The target is a histidine phosphatase family protein from Lichenibacterium, possibly a single domain of it, and the binder is a 116-residue nanobody.

Target sequence: MLTLLLVRHASHGLLGRVLAGRMPGVSLSEQGLREAERLAELVAGRGIGRVISSPLDRTRETAAAIAARIGRDVEVAEEINEIDCGSWTGADFAKLPDDPHWHRWNRERSTCPMPGGEGMAAVQARAVGLIARLAAEPGDATVALVTHSDVVKAVVMAALGLSLDRHDHLTVDPASVATLHVFGDYMRVVRFNEVAAP

Starting nanobody: EVQLVESGGGLVQAGGSLRLSCAASGSISSFIMAGWYRQAPGKQRVVVASINSSGNTYYSNSVKGRFTISRDNAKNTVYLQMNSLKPEDTAVYYCWLSDGSYRLYWGQGTQVTVSS

In silico complex, binder last:
Amino acid sequence: MLTLLLVRHASHGLLGRVLAGRMPGVSLSEQGLREAERLAELVAGRGIGRVISSPLDRTRETAAAIAARIGRDVEVAEEINEIDCGSWTGADFAKLPDDPHWHRWNRERSTCPMPGGEGMAAVQARAVGLIARLAAEPGDATVALVTHSDVVKAVVMAALGLSLDRHDHLTVDPASVATLHVFGDYMRVVRFNEVAAP
Amino acid sequence: EVQLVESGGGLVQAGGSLRLSCAASGSISSFIMAGWYRQAPGKQRVVVASINSSGNTYYSNSVKGRFTISRDNAKNTVYLQMNSLKPEDTAVYYCWLSDGSYRLYWGQGTQVTVSS
């Protein structure tokens, strides 16, 4: 059995203002570092054997806090990278509602990709593909995947059989943990959007 | 191979100061994050402070306002300035560092003893 901890990175300086996407150099804020250290303590006793991060600075820094607390290295997997936001990368959130494509994207995420970027179905496929490979390894394992809101949502929606169009029915907070049990092709959501107390 | 070399520990009276250094020997690709943990006798290792690539910092509540973490990227060195030391700060202090190769490196630890 694979126990999976899906972790959204902690807060960064552009959170809520800029669609950062895959922009380089977006690091955790001071608030994000506090969140990452509280998160590391929250998960320290859960038997994590591997910490696997998206390649971006904010996920690597969040993963490093966990890894340092439990005495593990950090691995990197491109399969859990942030959604490619295409031409919206770096866009001001306040201006995105002016783009008709933004409304289609939010209404029809099952079929509408980001302009010049990825769709949610592609994100789901690559993330679930990694999880399937981890679950195929012999023996019991607990793995932390340190990733992004849309990746966590894509995996959880796959586990629940939900349309990607229902993405806004879920909240995934910075430095939150979703715990899944993986049994072959079956995934059970055990806990969702868990955050450490301040 | 990268090795972390800690220095600056020792015996100090309460109210005194120490500066710990942690220098990375060998080649590191790029600095991602670093920090200090401490372990008091018979206790679990606990976080003291951390610093990321942008220079943002974290301090545990027990040291905030008294300790300062900093780094020198040119020397691949992380520092912990410890002011207003108390007997409860007595511990072995361990530095750690993560670089662009995604490996975590640990120092062997340096003893800090604060006498009343």

The site spans helical target residues from E30 to E37 and from D57 to R69, with nearby loops around S27 and V74. The nanobody, numbered sequentially along its chain, starts with CDR2 against target S27 to E37 and E61, CDR1 near target R60 and E61, and CDR3 and framework side chains over target A64 to R69. Every structure and binding effect here is computed, and nothing has been measured.

Edits always refer to the binder. Each variant is made from, and compared with, the best design so far, called the reference.

Q: How is binding affected by G100→E and L104→E in CDR3?

A: Very negatively, the prediction says. L104 lay against target A67 and A68, while G100 only grazed target R60. The variant docks differently, with E104 hydrogen bonding to target H103 and E100 near the like charge of target D173. Glutamate is probably a poor match for the alanine surface, but neither edit is tested alone.

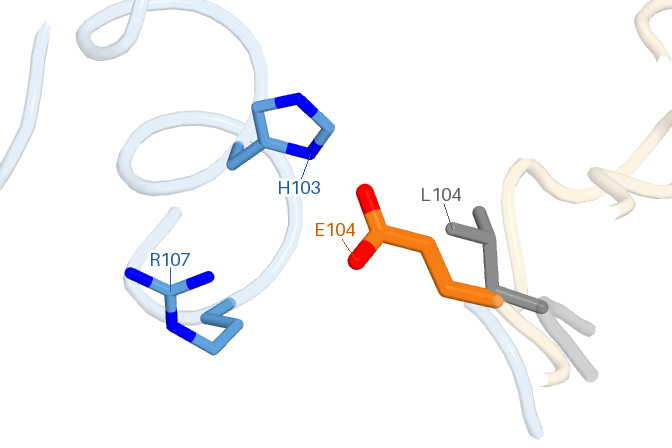
L104→E near target H103 and R107, with the old binder laid onto the new pose; the old side chain is gray, the new one orange and target residues blue. Only one of the repeated predictions is pictured each time, with dashes for its possible hydrogen bonds; the description keeps to bonds found in a majority of the models.

Q: How do N52→Q in CDR2 and Y102→F in CDR3 change binding?

A: They sharply erode predicted binding. Q52 keeps the asparagine's hydrogen bonds to target E61 and the L28 backbone, but no longer packs against E61. Without its hydroxyl, the ring at 102 moves from target R60 and V76 to D57, R60 and E61. Binder I32 and M33 lose packing as the framework gains contacts, so these conservative edits appear to disturb the wider fit.

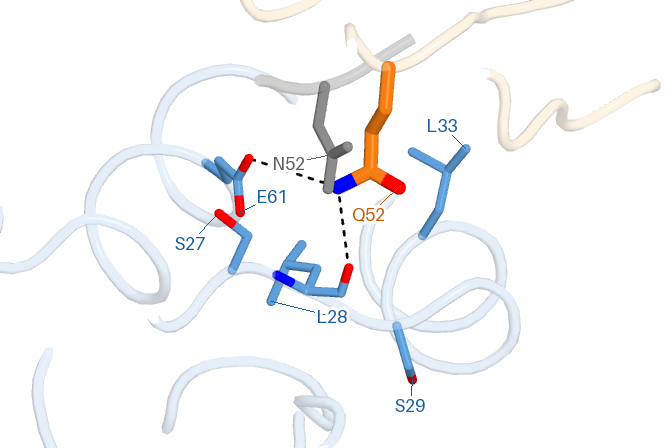
N52→Q with target S27, L28, L33 and E61.

Q: Does the L104→H variant retain, exceed or fall short of the reference's binding?

A: It is predicted to fall far short. Histidine touches target A64 and A68 instead of A67 and A68, and its backbone hydrogen bonds to target D73. Binder W96 loses its contact with target A64. A polar ring seems to suit these methyl groups less well than leucine does.

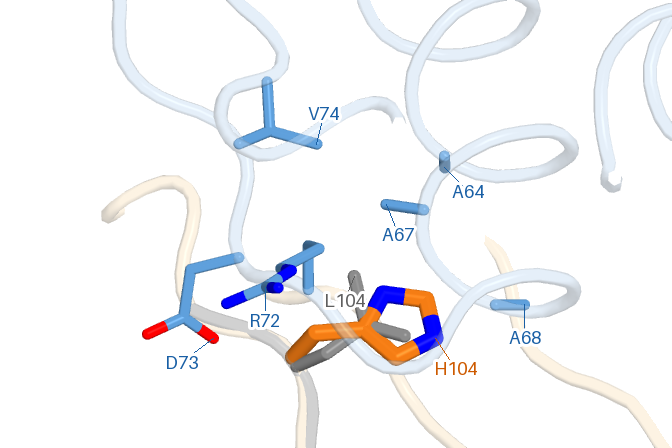
L104→H with target A64, A67, A68 and D73.

Q: What does S53→D in CDR2 do to binding?

A: It weakens it greatly in the model. The serine hydrogen bonded to target S27 and E61, whereas aspartate only brushes E61. The likely reason is that a hydroxyl can donate a hydrogen bond to glutamate, while a second carboxylate repels it.

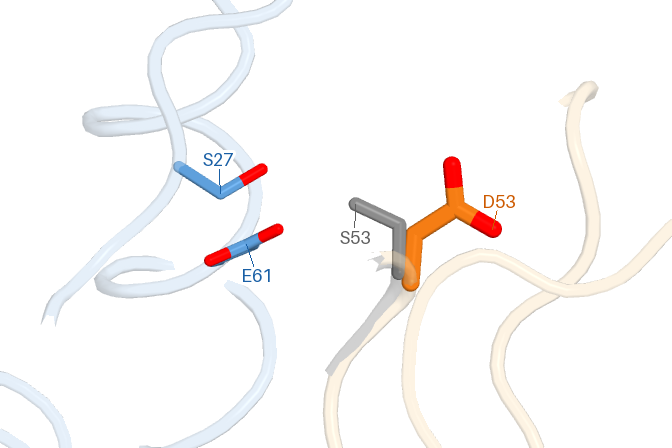
S53→D with target S27 and E61.

Q: How do the CDR3 edits W96→D, D99→S and Y102→I change binding?

A: They severely erode predicted binding, leaving no reliable pose. W96 covered target A64 and A68, Y102 lay against target R60 and V76, and D99 hardly reached R60. Replacing a broad nonpolar ring with a small acid is a plausible cause, though the edits cannot be separated.

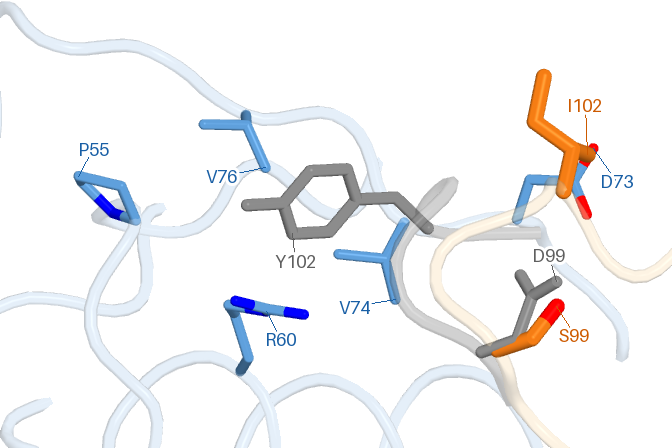
Y102→I and D99→S, laid onto the earlier design's pose, near target R60, V74 and V76.

Q: With S98→L, S101→A and Y102→S in CDR3, does binding match, exceed or fall short of the reference?

A: It is predicted to exceed it, and this variant becomes the reference. S98 only skimmed target A64, but L98 packs against R60, A64 and V74. S102 trades the tyrosine's packing for a hydrogen bond to target R60, and the backbone of binder G100 now bonds to R60 too. Position 101 has no steady contact either way. The smaller residue at 102 may let the loop settle around the arginine, but the gain belongs to the set.

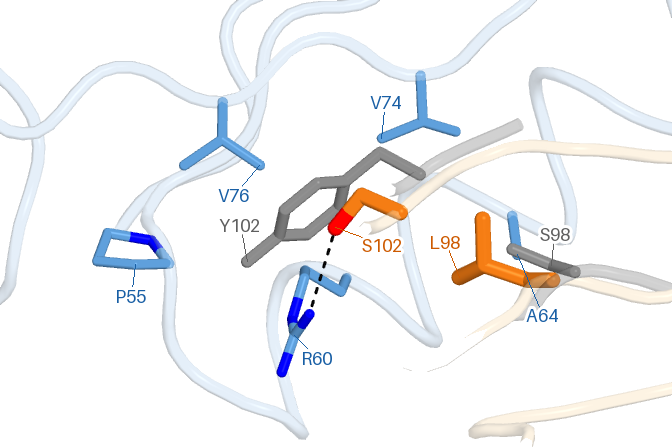
Y102→S and S98→L with target R60, A64, V74 and V76.

Q: How is binding affected by N52→R?

A: Very negatively in the prediction, with no dependable pose. N52 fitted against target L33 and E61, hydrogen bonding to E61 and the L28 backbone. Arginine could in principle pair with the glutamate, but is probably too long for this space.

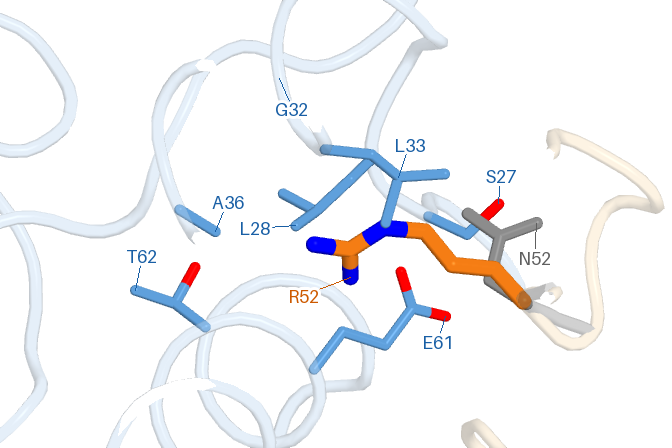
N52→R, laid onto the earlier design's pose, among target L28, L33 and E61.

Q: What is the effect of N52→G on binding?

A: It erodes predicted binding. Glycine makes none of the asparagine's hydrogen bonds and has only glancing contact with target L33 and E61. Binder S50 and S53 gain bonds to target E37 and S27 respectively, while binder Y37 and S54 lose theirs. The position seems to need the short amide itself.

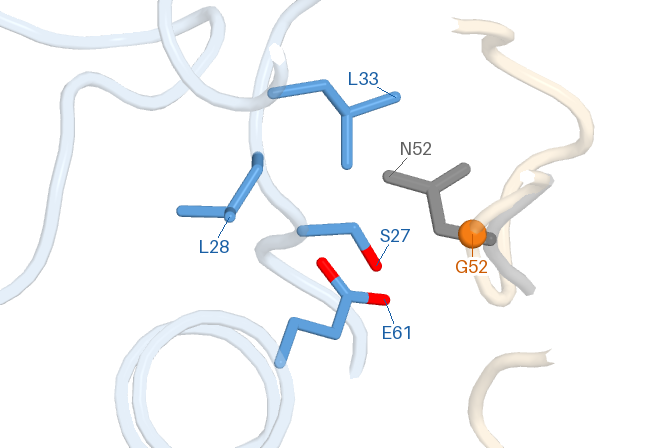
N52→G with target L28, L33 and E61.

Q: Does the variant with Y58→R in CDR2 and S102→F retain, exceed or fall short of the reference's binding?

A: It falls far short in the model and has no credible pose. Y58 lay across target L33, R34 and E37, where an arginine might be repelled by R34. Phenylalanine at 102 lacks the hydroxyl that serine offered target R60. Either edit could be responsible.

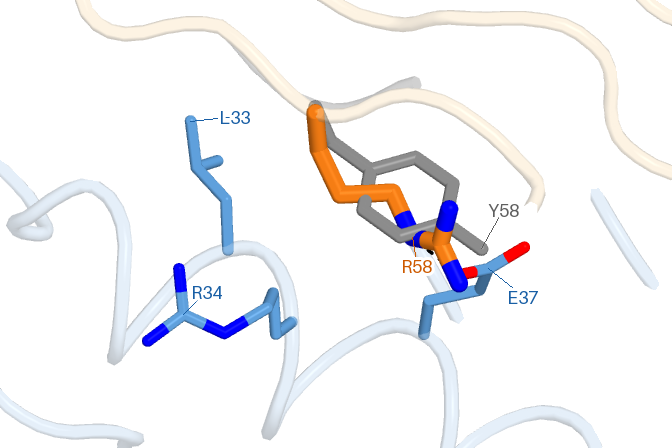
Y58→R with target L33, R34 and E37.

Q: How is binding affected by I32→W in CDR1?

A: It isn't, really, by the prediction, and the reference stays. Isoleucine rested on target R60 and E61, while tryptophan finds no steady partner. Binder V47 gains contact with target E37 and binder M33 loses target L33. These contacts do not clearly explain the even result.

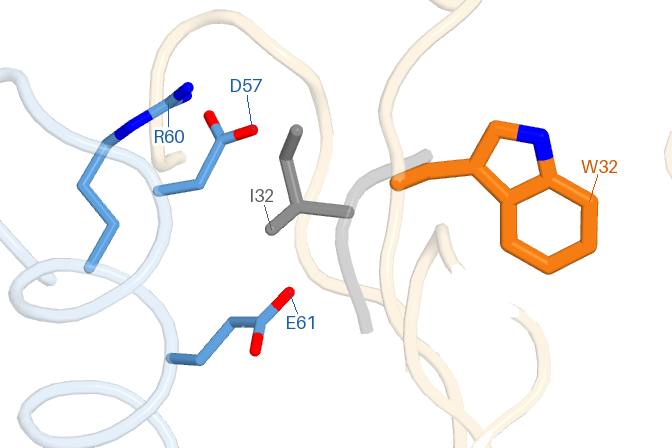
I32→W near target D57, R60 and E61.

Q: How does I32→F change binding?

A: It boosts predicted binding and is carried forward. Phenylalanine keeps the packing on target R60 and E61 and extends it to D57, and the backbone of binder S53 gains a hydrogen bond to target E61. Binder M33, N56 and L98 give up some packing. A flat ring can lie along the carbon stems of charged side chains, and this one apparently fits where the larger tryptophan does not settle.

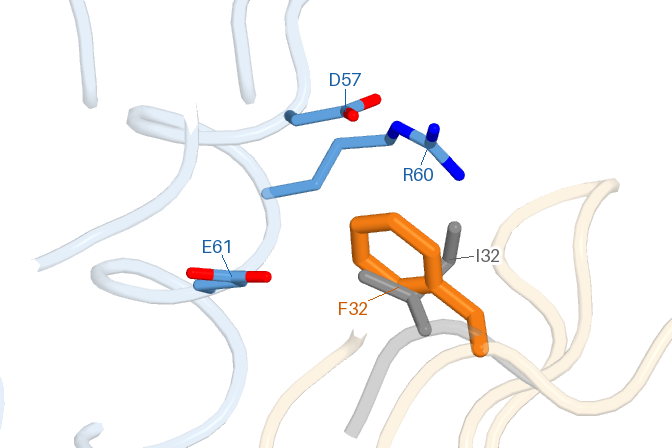
I32→F with target D57, R60 and E61.

Q: Does L104→D keep binding level with the reference, raise it or lower it?

A: It lowers predicted binding steeply, and no reliable pose emerges. Leucine was in contact with target A67. Aspartate would bring a charge to that nonpolar spot, near the acidic target D73, which probably accounts for the loss.

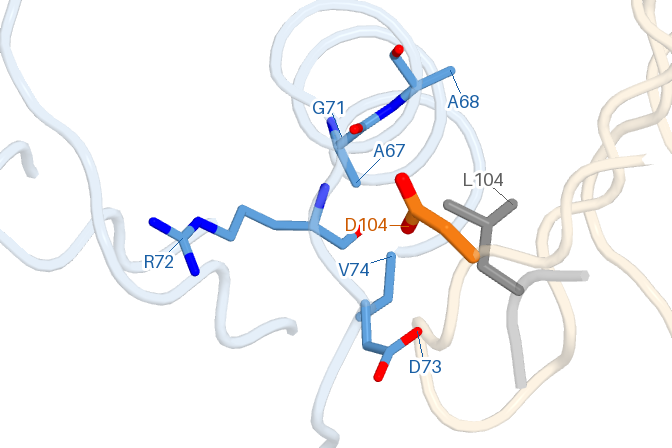
L104→D, laid onto the earlier design's pose, near target A67, A68 and D73.

Q: How is binding affected by F32→D, S54→T in CDR2 and L104→Y?

A: Very negatively, as modelled. D32 forms a salt bridge with target R60 but sits near the like charge of target D57. T54 scarcely reaches target S27, to which the serine bonded. Y104 leaves target A67 for A64, V74 and the R60 backbone, and binder Y37 loses target A68 and R69. The new salt bridge evidently does not offset the other changes, though no single edit can be blamed.

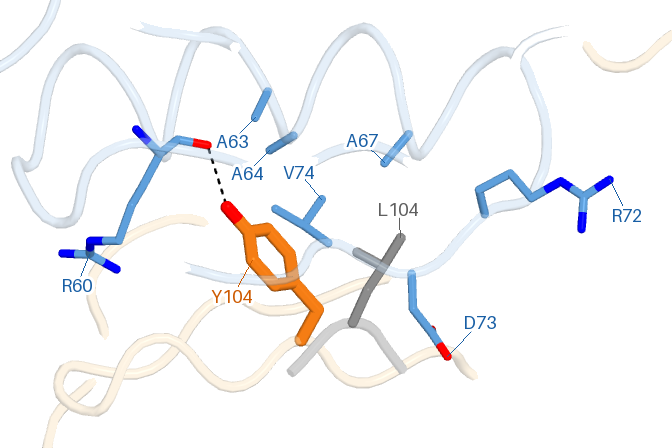
L104→Y with target R60, A64, A67 and V74.

Q: What is the effect of S54→T with L98→S?

A: They boost predicted binding and give a new reference. T54 packs against target S27 in place of the serine's hydrogen bond. Position 98, back to its starting serine, gives up target R60 and V74. Meanwhile binder S102 gains packing on target V74, L104 on target A68 and N56 on target S29. Removing the leucine may let CDR3 sit closer, but neither edit is isolated.

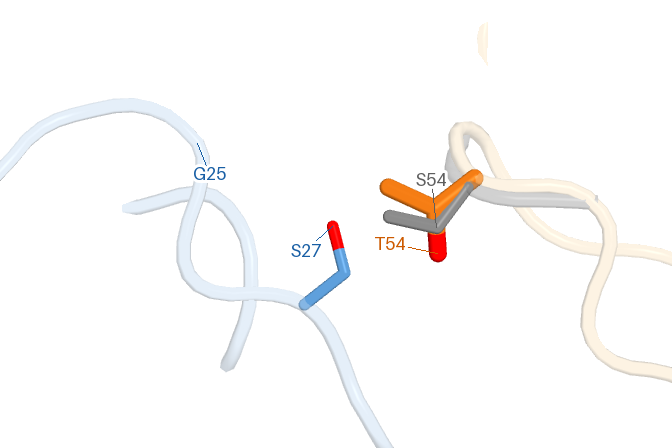
S54→T with target G25 and S27.

Q: Does the S102→Y variant retain, exceed or fall short of the reference's binding?

A: It is predicted to fall far short. The restored tyrosine still hydrogen bonds to target R60 and packs against R60, V74 and V76. However, the serine's backbone-to-backbone hydrogen bond with target V74 disappears, and binder T54 loses target S27. A small residue probably allows a main-chain approach worth more than the ring's packing.

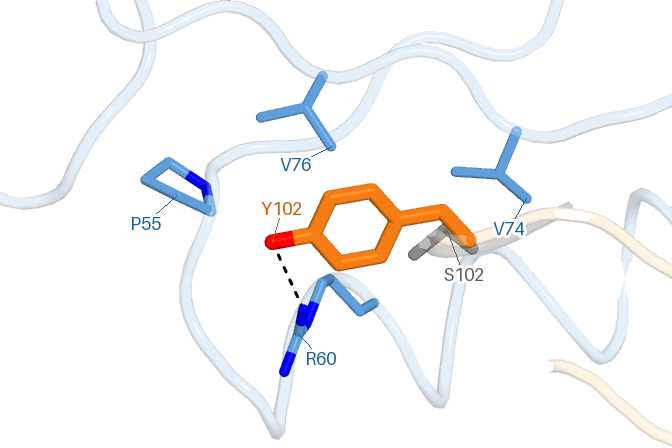
S102→Y with target R60, V74 and V76.

Q: How is binding affected by F32→N, N52→L and S102→Y?

A: Very negatively in the prediction, and the pose shifts. N32 keeps none of the ring's steady contacts. L52 touches target L33 but cannot make the amide's hydrogen bonds, and Y102 leaves target V74 and bonds to target D57. Binder S53, T54 and N56 also lose contacts. S102→Y is already costly alone, so the share of the other edits is unclear.

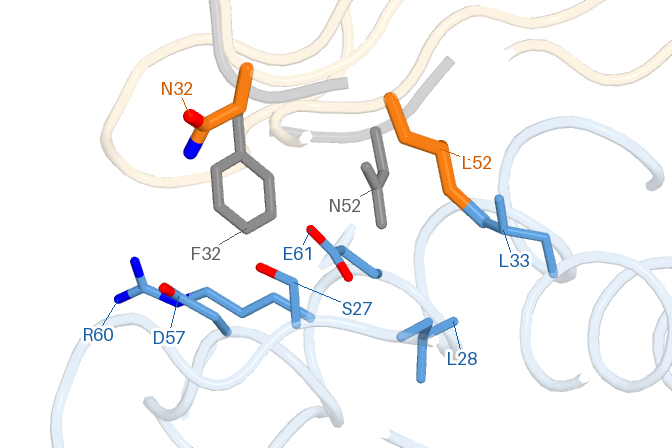
N52→L and F32→N with target L28, L33, D57, R60 and E61.

Q: How does F32→N alone change binding?

A: It sharply erodes predicted binding. Asparagine only grazes target D57, R60 and E61, which the ring covered. The binder S53 backbone loses its bond to target E61, and binder T54 and Y58 lose target S27 and L33 respectively. This suggests that F32 also helps hold CDR2 in place.

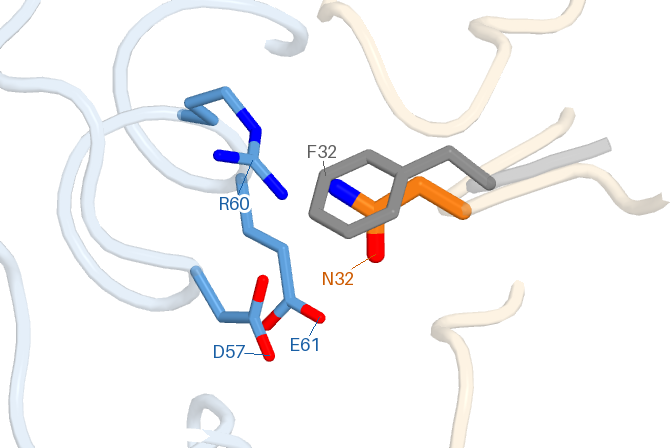
F32→N with target D57, R60 and E61.

The best design overall is the reference reached with S54→T and L98→S. It differs from the start by I32→F, S54→T, S101→A and Y102→S, and is predicted to bind far better, with a confidently modelled interface.

Final nanobody: EVQLVESGGGLVQAGGSLRLSCAASGSISSFFMAGWYRQAPGKQRVVVASINSTGNTYYSNSVKGRFTISRDNAKNTVYLQMNSLKPEDTAVYYCWLSDGASRLYWGQGTQVTVSS

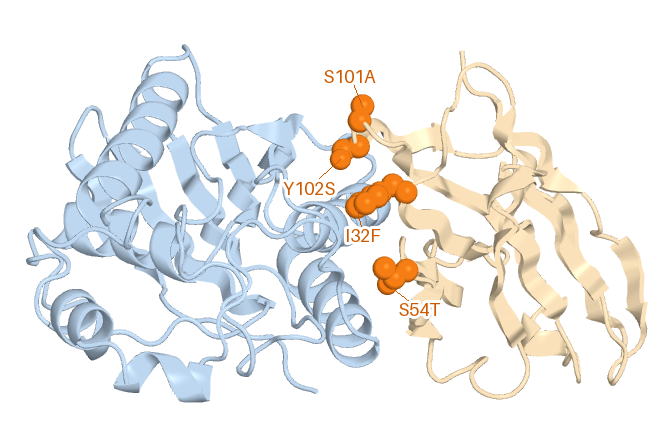
The whole final complex, with the target pale blue, the binder pale orange and side chains that differ from the start as orange spheres.

Against this target, the predictions favor a phenylalanine at binder position 32 to cover target D57, R60 and E61. In CDR2 they favor a short amide at 52 and a hydroxyl at 53, bonding to target E61 and the S27–L28 loop. In CDR3 they favor a small serine at 102, which reaches target R60 and the V74 backbone, and a leucine at 104 against target A67 and A68. Binder Y37, W96 and W106 also cover the alanine surface and Y58 lies across target L33, R34 and E37, though none is tested alone, and T54 is supported only together with S98.

The predictions disfavor acids at binder 53 and 104, a polar ring at 104, a small polar side chain at 32, a return to tyrosine at 102, and swapping N52 for something much longer or smaller. Although the site is rich in charge, no variant that adds a charged residue is predicted to bind better. The model favors close nonpolar fit and well-placed neutral hydrogen-bonding groups.